Student: The target is a Dabb family protein from Actinomycetes: MIRHIVLFRLAAEDDTQRREDAAEIASRLEALHSQIAGIESIRVDRDLGLVDGHWDLALVSEHEDNAALEAYQVHPLHKEAAAFIASVVSDRAVVDYAV

The starting nanobody is: EVQLVESGGGLVQPGGSLRLSCAASGFDDFEKFPIHWVRRAPGKGEELVARIFIYRGYTYYADSVKGRFTISADISKNTAYLQMNSLRVEDTAVYYCARWGWFFYGSGSGLYLDHWGQGTLVTVSS

Structure prediction before any mutation:
């Protein structure tokens, strides 16, 4: 089992637009669970917003093995979600580890 | 083949202005990915100067250039611009335009940036 964690910083400054962009990212990524084989779990959650310097969103997903993670990342539906994310996210950080 | 080509650099006096251009070719998705202006000054690392999220219109500016520089894009020409006003000696650097592509999932170095131009030199001196 591989756990994939991605942190995002939202590009928008307006609070309403930030909430909308966060919700859209979550909707697009979480919809992949039923559309791409080999995703054991996937969810996107917002930071509490209480500490300056925190990232804005966290994606946590679990994949059967490294091959399943790679297949997820190159899947056409994931590429569509990634393109949207690229249009609204200013930074990201990634860690992958075995569980 | 994806390419970014910078132009518009040169020698200018303090207080002067320059407009840099970043012409993109080979992209079928120019407006979907942000364009960055990054500069390298002698003896210093890379500094993100400005970024534009073309589709949404979001912009970012480094504190050192806020109020003096303006980033923009013309989708019909696949070109981004950096208007630099009130130039100072400390703005002297090689300016690069860059963007990130489909490398969204973990192998990117340089903070998602996978396409870079060759750079254009801006020299601000008396």
């Amino acid at each position: 089992m591989i756990r994939h964690i991605v942190l995002f910083r939202l590009a928008a400054e307006d609070d309403t637009q930030r909430r909308e962009d966060a919700a859209e990212i979550a909707s697009r990524l979480e919809a992949l669970h039923s559309q791409i084989a080999g995703i054991e779990s996937i969810r996107v959650d917002r930071d509490l917003g209480l500490v300056d310097g925190h990232w804005d969103l966290a994606l946590v997903s679990e994949h059967e093995d490294n091959a399943a993670l790679e297949a997820y990342q190159v899947h056409p539906l994931h590429k569509e979600a990634a393109a949207f994310i690229a249009s609204v996210v200013s930074d990201r950080a990634v860690v992958d580890y075995a569980v | 083949e994806v390419q970014l080509v910078e132009s518009g650099g040169g020698l200018v006096q303090p207080g002067g202005s320059l407009r840099l251009s970043c012409a993109a070719s080979g992209f079928d998705d120019f407006e979907k990915f942000p364009i960055h202006w990054v500069r390298r000054a002698p003896g210093k690392g890379e500094e993100l100067v400005a970024r534009i999220f073309i589709y949404r219109g979001y912009t970012y500016y480094a504190d050192s250039v806020k109020g003096r520089f303006t980033i923009s894009a013309d989708i019909s020409k696949n070109t981004a611009y950096l208007q630099m006003n009130s130039l100072r000696v400390e703005d002297t650097a090689v300016y690069y335009c860059a963007r990130w592509g489909w490398f969204f999932y973990g192998s990117g170095s340089g903070l998602y940036l996978d396409h870079w131009g060759q750079g254009t030199l801006v020299t601000v001196s008396s």

Tutor: All structures and binding effects here are predicted, not measured.

Student: Numbering sequentially along each chain, the first round is Arg56→Lys/Tyr112→Phe. The binder's Arg56, in CDR2, forms a salt bridge with target Asp21 and rests against target Val88; its Tyr112, in CDR3, has no steady contact. Does this variant enhance predicted binding?

Tutor: Yes, and it becomes the running best. Lys56 keeps both contacts, and Phe112 stays off the target. Binder Trp102 gains target Ala82, while binder Tyr58 stops packing against target Gln17. These small changes don't explain the gain, and neither edit can be credited alone.

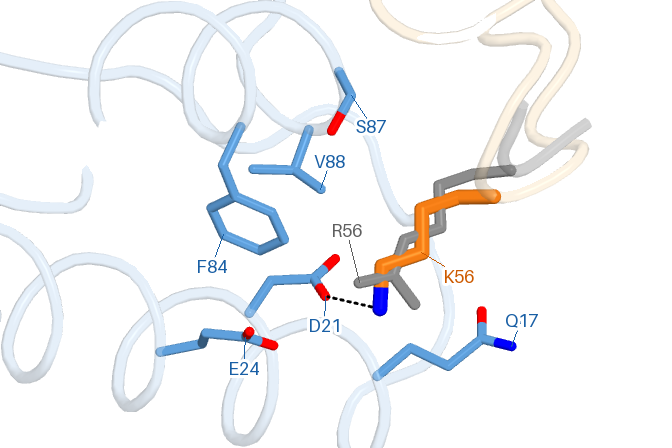
Arg56→Lys, with the old side chain gray, the new one orange, and target residues including Asp21 and Val88 blue. Dashes in these pictures mark polar contacts in a single prediction; the text counts only contacts that most of the models share.

Student: Binder Tyr58, in CDR2, lies against target Ala12, Asp21 and Val88 and hydrogen-bonds to that aspartate. Does Tyr58→Asp weaken or strengthen binding?

Tutor: It greatly weakens predicted binding, and no reliable pose emerges. Aspartate probably forfeits the hydrogen bond and brings negative charge toward target Asp21.

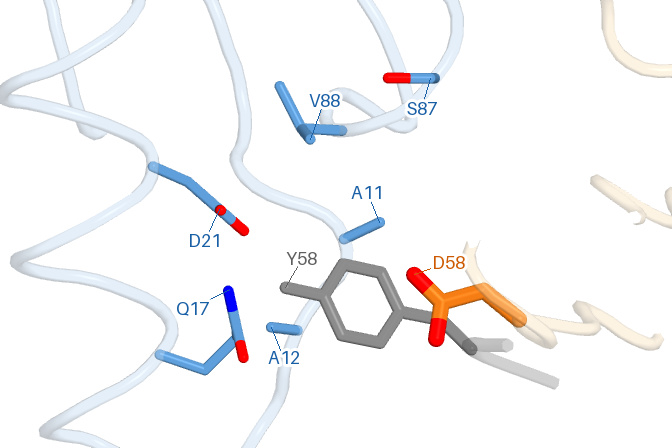
Tyr58→Asp, with target Ala12, Gln17, Asp21 and Val88.

Student: Binder Phe53, also in CDR2, covers target Ala11 and Ala86 through Val89. What does Phe53→Leu do to binding?

Tutor: It weakens modelled binding, leaving the binder's placement uncertain. Leucine likely gives up the ring's broad contact and offers nothing in exchange.

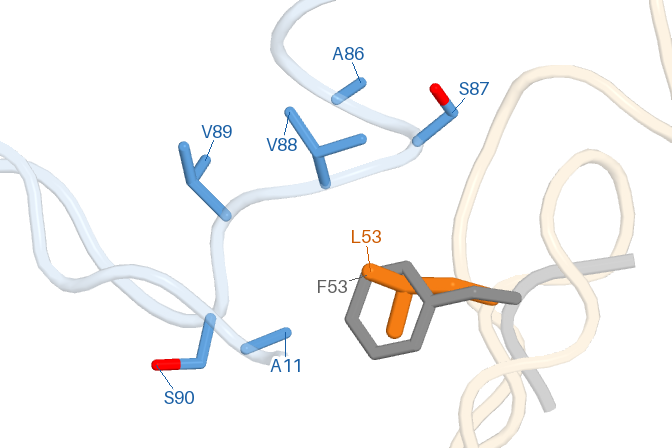
Phe53→Leu, with target Ala11 and Ala86 through Ser90.

Student: Binder Pro34, in CDR1, touches target Ala86. Is binding preserved with Pro34→Leu?

Tutor: No, it is predicted to fall sharply, with no convincing pose. Proline's compact, rigid ring may shape the loop where leucine would crowd the target helix.

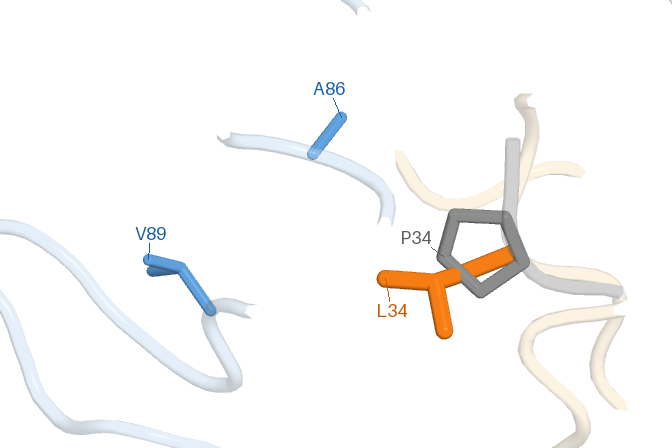
Pro34→Leu laid onto the earlier pose, with target Ala86 and Val89.

Student: In the binder's CDR3, Trp102 contacts target Ala82 and Arg92, and Gly108 grazes target Arg92 and Val94. Does Trp102→Phe/Gly108→Gln enhance binding?

Tutor: No, predicted binding is about the same, so the running best stands. Neither new residue holds a steady contact, suggesting that the old contacts are dispensable in this design.

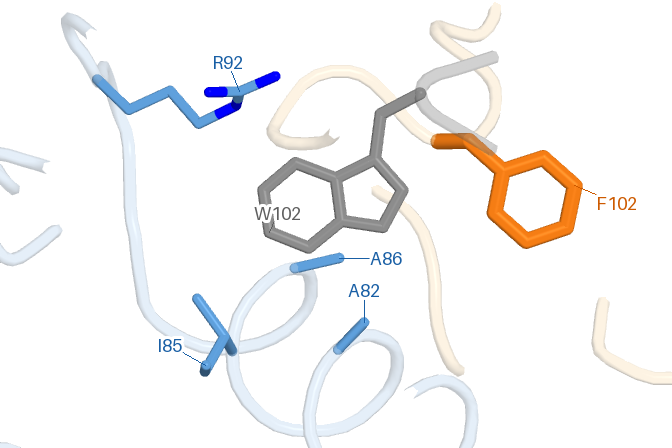
Trp102→Phe, with target Ala82, Ile85, Ala86 and Arg92.

Student: Binder Trp100, in CDR3, only brushes target Ser90. Does Trp100→Leu weaken or strengthen binding?

Tutor: Neither; computed binding is steady, and the edit isn't kept. Leu100 has no lasting contact. The pose shifts, with binder Phe104 reaching target Lys79 and binder Tyr58 leaving target Val88. The large ring apparently contributes little.

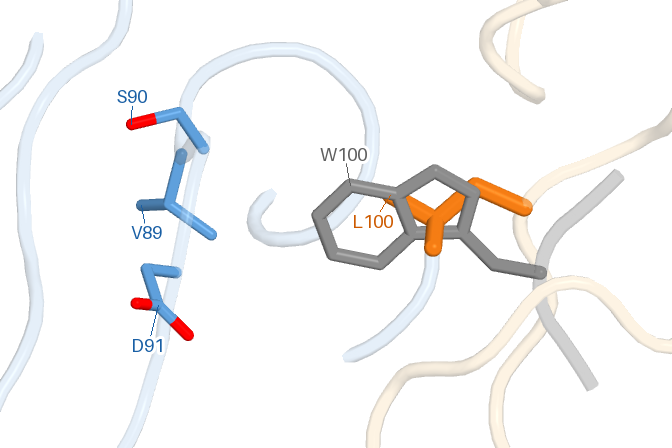
Trp100→Leu, with target Val89, Ser90 and Asp91.

Student: Back at binder Phe53, against target Ala11 and Ala86 through Val89, what does Phe53→Val do?

Tutor: It weakens predicted binding severely, and no pose is trustworthy. Short, branched valine presumably reaches even less of this patch than leucine does.

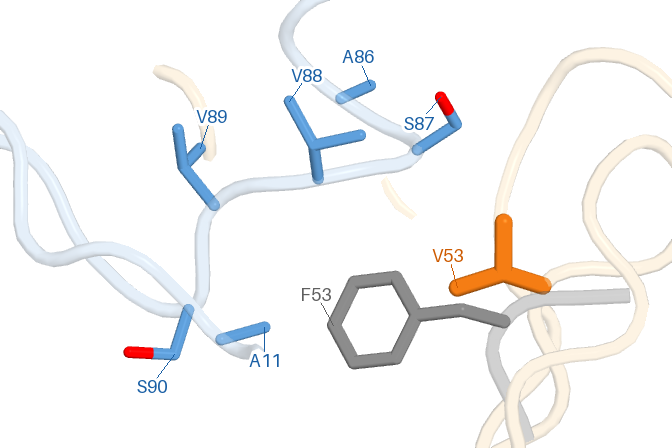
Phe53→Val, with target Ala11 and Ala86 through Ser90.

Student: Binder Ser107, in CDR3, has no stable target contact. Is binding preserved with Ser107→Thr?

Tutor: No, modelled binding is reduced and the pose is uncertain. The contacts don't explain this, though threonine's branching might alter the loop's shape.

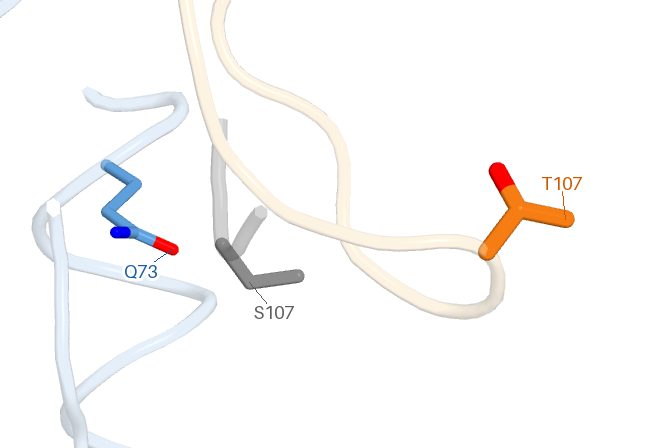
Ser107→Thr laid onto the earlier pose, with target Gln73.

Student: Binder Trp100 still just skims target Ser90. Does Trp100→Gln enhance binding?

Tutor: Yes, predicted binding improves, making this the running best. Gln100 hydrogen-bonds to the backbone of target Ala86 and Val89. As the pose shifts, binder Pro34, Tyr58 and Trp102 gain packing against target Ser87, Gln17 and Ala86 respectively, though Tyr58 loses target Val88. Backbone groups at a helix end often lack partners, and an amide can probably satisfy them here as leucine cannot.

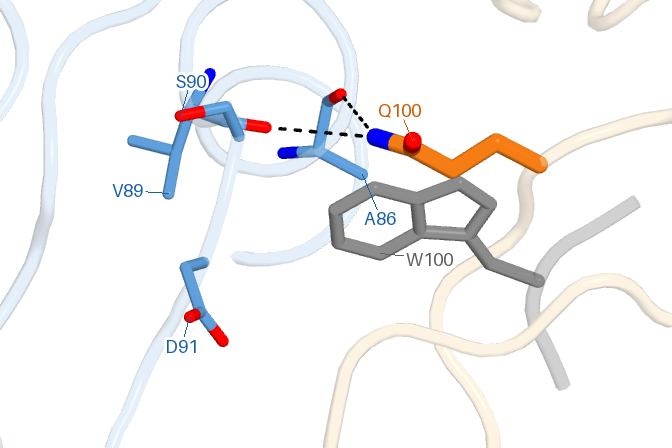
Trp100→Gln, with target Ala86, Val89 and Ser90.

Student: Binder Phe53 now sits against target Ala11 and Ser87 through Ser90. Does Phe53→Arg weaken or strengthen binding?

Tutor: It weakens computed binding drastically, with no dependable pose. Arginine may be too long for this spot, and those target residues offer no countercharge.

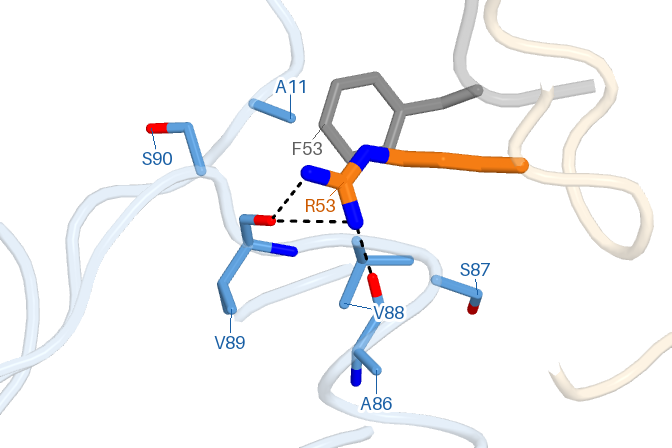
Phe53→Arg, with target Ala11 and Ala86 through Ser90.

Student: Binder Tyr58 touches target Ala11, Ala12, Gln17 and Asp21, hydrogen-bonding to the last two. Binder Trp102 contacts target Phe8, Ala82, Ile85, Ala86 and Arg92. What does Tyr58→Glu/Trp102→Leu do?

Tutor: It greatly weakens predicted binding, and the binder finds no clear placement. Glutamate may repel target Asp21, and leucine may underfill tryptophan's largely nonpolar patch, but this round can't separate the effects.

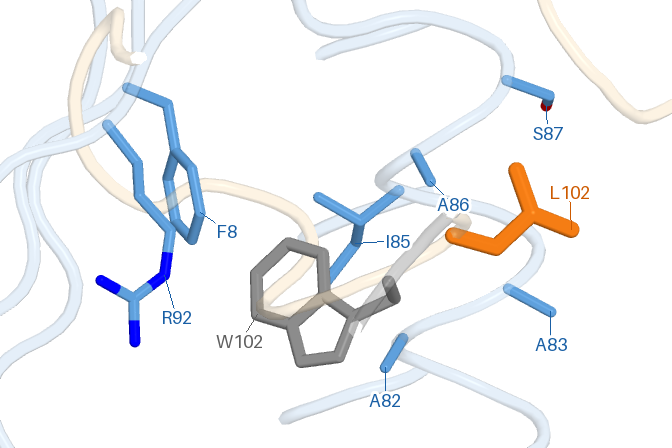
Trp102→Leu laid onto the earlier pose, with target Phe8, Ala82, Ile85, Ala86 and Arg92.

Student: Binder Leu111, in CDR3, rests on target Ala86, Val89 and Asp91. Is binding preserved with Leu111→His?

Tutor: No, it is expected to drop. His111 hydrogen-bonds to the backbone of target Ser90, and the pose moves. Binder Trp102 trades target Ile85 and Ala86 for Ala83, binder Phe103 gains target Ile85 and Val89, and binder Pro34 loses target Ser87. The new bond seemingly fails to repay leucine's lost packing.

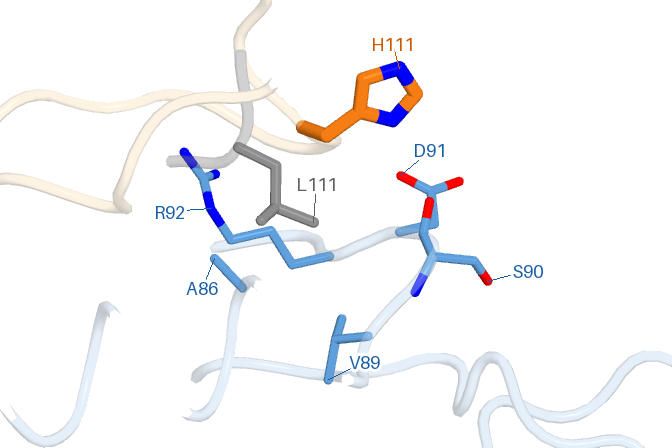
Leu111→His, with target Ala86, Val89, Ser90 and Asp91.

Student: With binder Phe53 still against target Ala11 and Ser87 through Ser90, does Phe53→Gln enhance binding?

Tutor: Yes, predicted binding improves greatly, and this becomes the running best. Gln53 hydrogen-bonds to the backbone of target Ala86 and Val89 and touches Ser87. In the shifted pose, binder Arg51 meets target Ser90, and binder Tyr55 and Lys56 meet target Ser87. Binder Pro34 leaves that serine, and binder Tyr58 loses packing against target Ala11 and Asp21.

A neutral amide likely suits this exposed backbone, whereas leucine and valine side chains cannot hydrogen-bond and arginine brings extra length and charge. These are the same target residues that binder Gln100 bonded earlier, so Gln53 appears to take over that role.

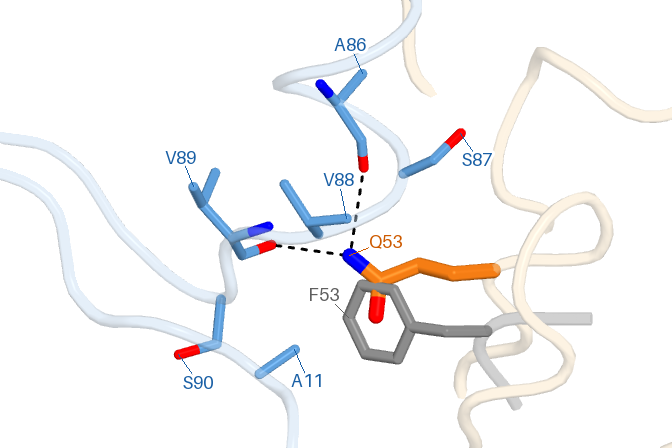
Phe53→Gln, with target Ala86, Ser87 and Val89.

Student: Binder Lys56 forms a salt bridge with target Asp21 and lies along target Phe84, Ser87 and Val88. Binder Phe103, in CDR3, has no steady contact. Does Lys56→Ser/Phe103→Gln weaken or strengthen binding?

Tutor: It weakens modelled binding. Ser56 touches target Ser87 and bonds to its backbone, while Gln103 stays unengaged. Losing the salt bridge and lysine's long reach is a plausible cause, though the second edit may contribute.

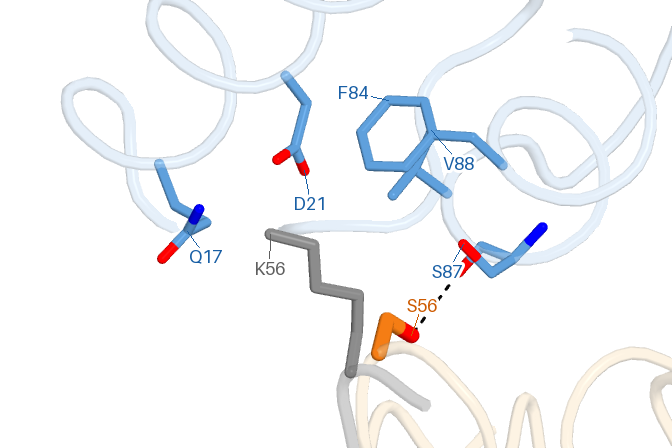
Lys56→Ser, with target Asp21, Phe84, Ser87 and Val88.

Student: Binder Phe104, in CDR3, now makes no consistent contact. What does Phe104→Ile do?

Tutor: Nothing notable; predicted binding holds steady, and the running best stays. Ile104 just grazes target Gln73 and Lys79, suggesting a peripheral position that accepts either nonpolar side chain.

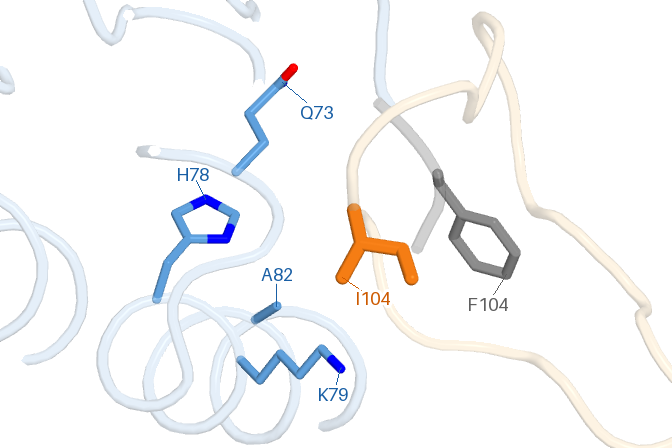
Phe104→Ile, with the old binder laid onto the new pose, and target Gln73 and Lys79.

Student: Binder Tyr58 packs against target Ala12, Gln17 and Val88 and hydrogen-bonds to Gln17 and Asp21. Binder Leu111 touches target Ser90 and Asp91. Is binding preserved with Tyr58→Glu/Leu111→Arg?

Tutor: No, computed binding falls steeply, without a credible pose. An acid near target Asp21 is again suspect, but arginine could also disrupt the packing that leucine provides.

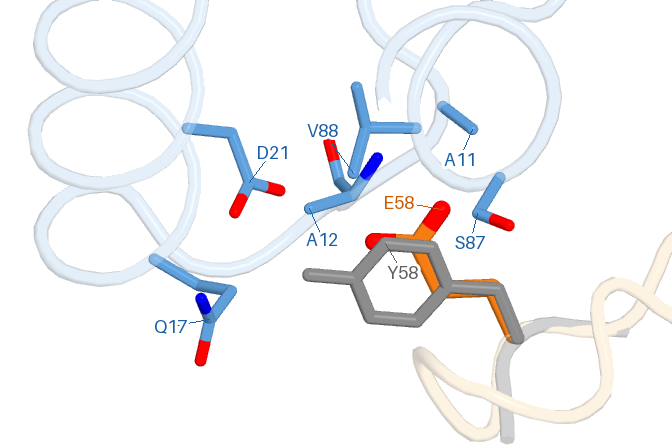
Tyr58→Glu laid onto the earlier pose, with target Ala12, Gln17, Asp21 and Val88.

Student: Tyr58→Phe keeps the binder's ring and removes the hydroxyl, where tyrosine hydrogen-bonds to target Gln17 and Asp21. Does it enhance binding?

Tutor: No, it sharply reduces predicted binding, and no pose is reliable. Since only the hydroxyl differs, its hydrogen bonds are probably central to this position.

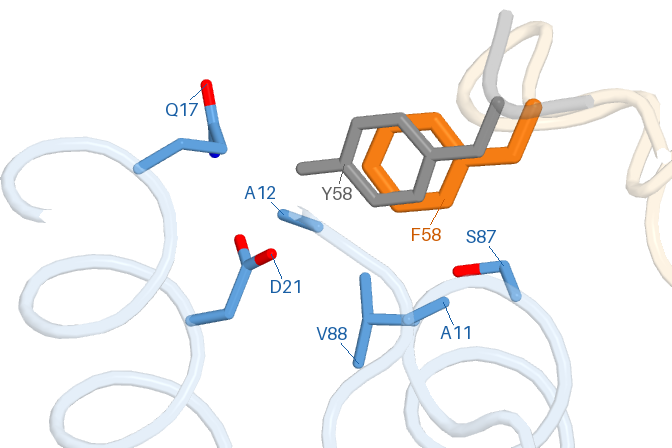
Tyr58→Phe, with target Gln17, Asp21 and Val88.

Student: Binder Gly110, in CDR3, hydrogen-bonds through its backbone to target Arg92, including to that residue's backbone. Does Gly110→Tyr weaken or strengthen binding?

Tutor: It weakens modelled binding. Tyr110 leans on target Asp91 and Arg92, but the hydrogen bonds disappear. Binder Arg51, Lys56 and Ser109 also lose target Ser90, Ser87 and Ala93 respectively. Glycine probably lets the loop approach the target strand more closely than a bulky residue can.

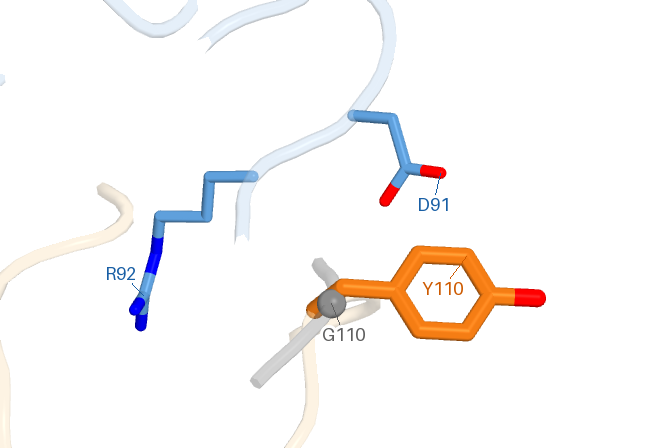
Gly110→Tyr, with target Asp91 and Arg92.

Student: Which design is best overall?

Tutor: The one carrying Phe53→Gln/Arg56→Lys/Trp100→Gln/Tyr112→Phe. It has a confidently modelled interface and is predicted to bind far better than the start. Its sequence is: EVQLVESGGGLVQPGGSLRLSCAASGFDDFEKFPIHWVRRAPGKGEELVARIQIYKGYTYYADSVKGRFTISADISKNTAYLQMNSLRVEDTAVYYCARQGWFFYGSGSGLFLDHWGQGTLVTVSS

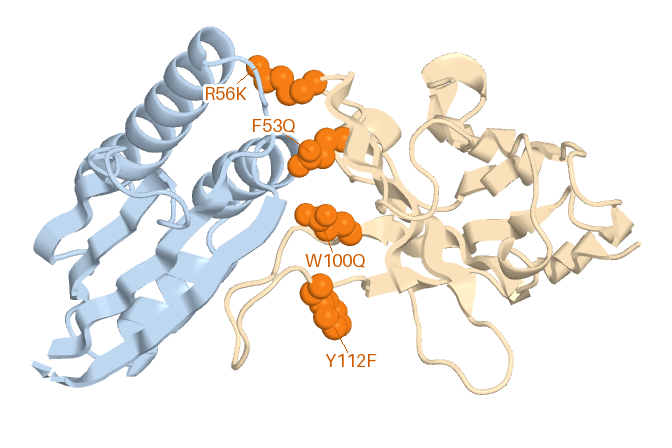
The whole final complex, with the target pale blue, the binder pale orange, and side chains that differ from the start as orange spheres.

Student: So what does this target want from a binder?

Tutor: The predictions favor well-placed polar groups in the binder's CDR2: glutamine at 53 for the backbone of target Ala86 and Val89, tyrosine at 58 for target Gln17 and Asp21, and probably a long, positive side chain at 56 for that same aspartate.

Elsewhere in the binder, they favor proline at 34 against target Ala86, glycine at 110 beside target Arg92, and leucine at 111 over target Ser90 and Asp91. Glutamine is favored at 100, although it has no steady contact in the final pose. Position 104 tolerates isoleucine, and 102 tolerates phenylalanine in an earlier, paired edit.

They disfavor acids or a missing hydroxyl at binder position 58; leucine, valine or arginine at 53; histidine at 111; and added bulk at 34, 107 or 110.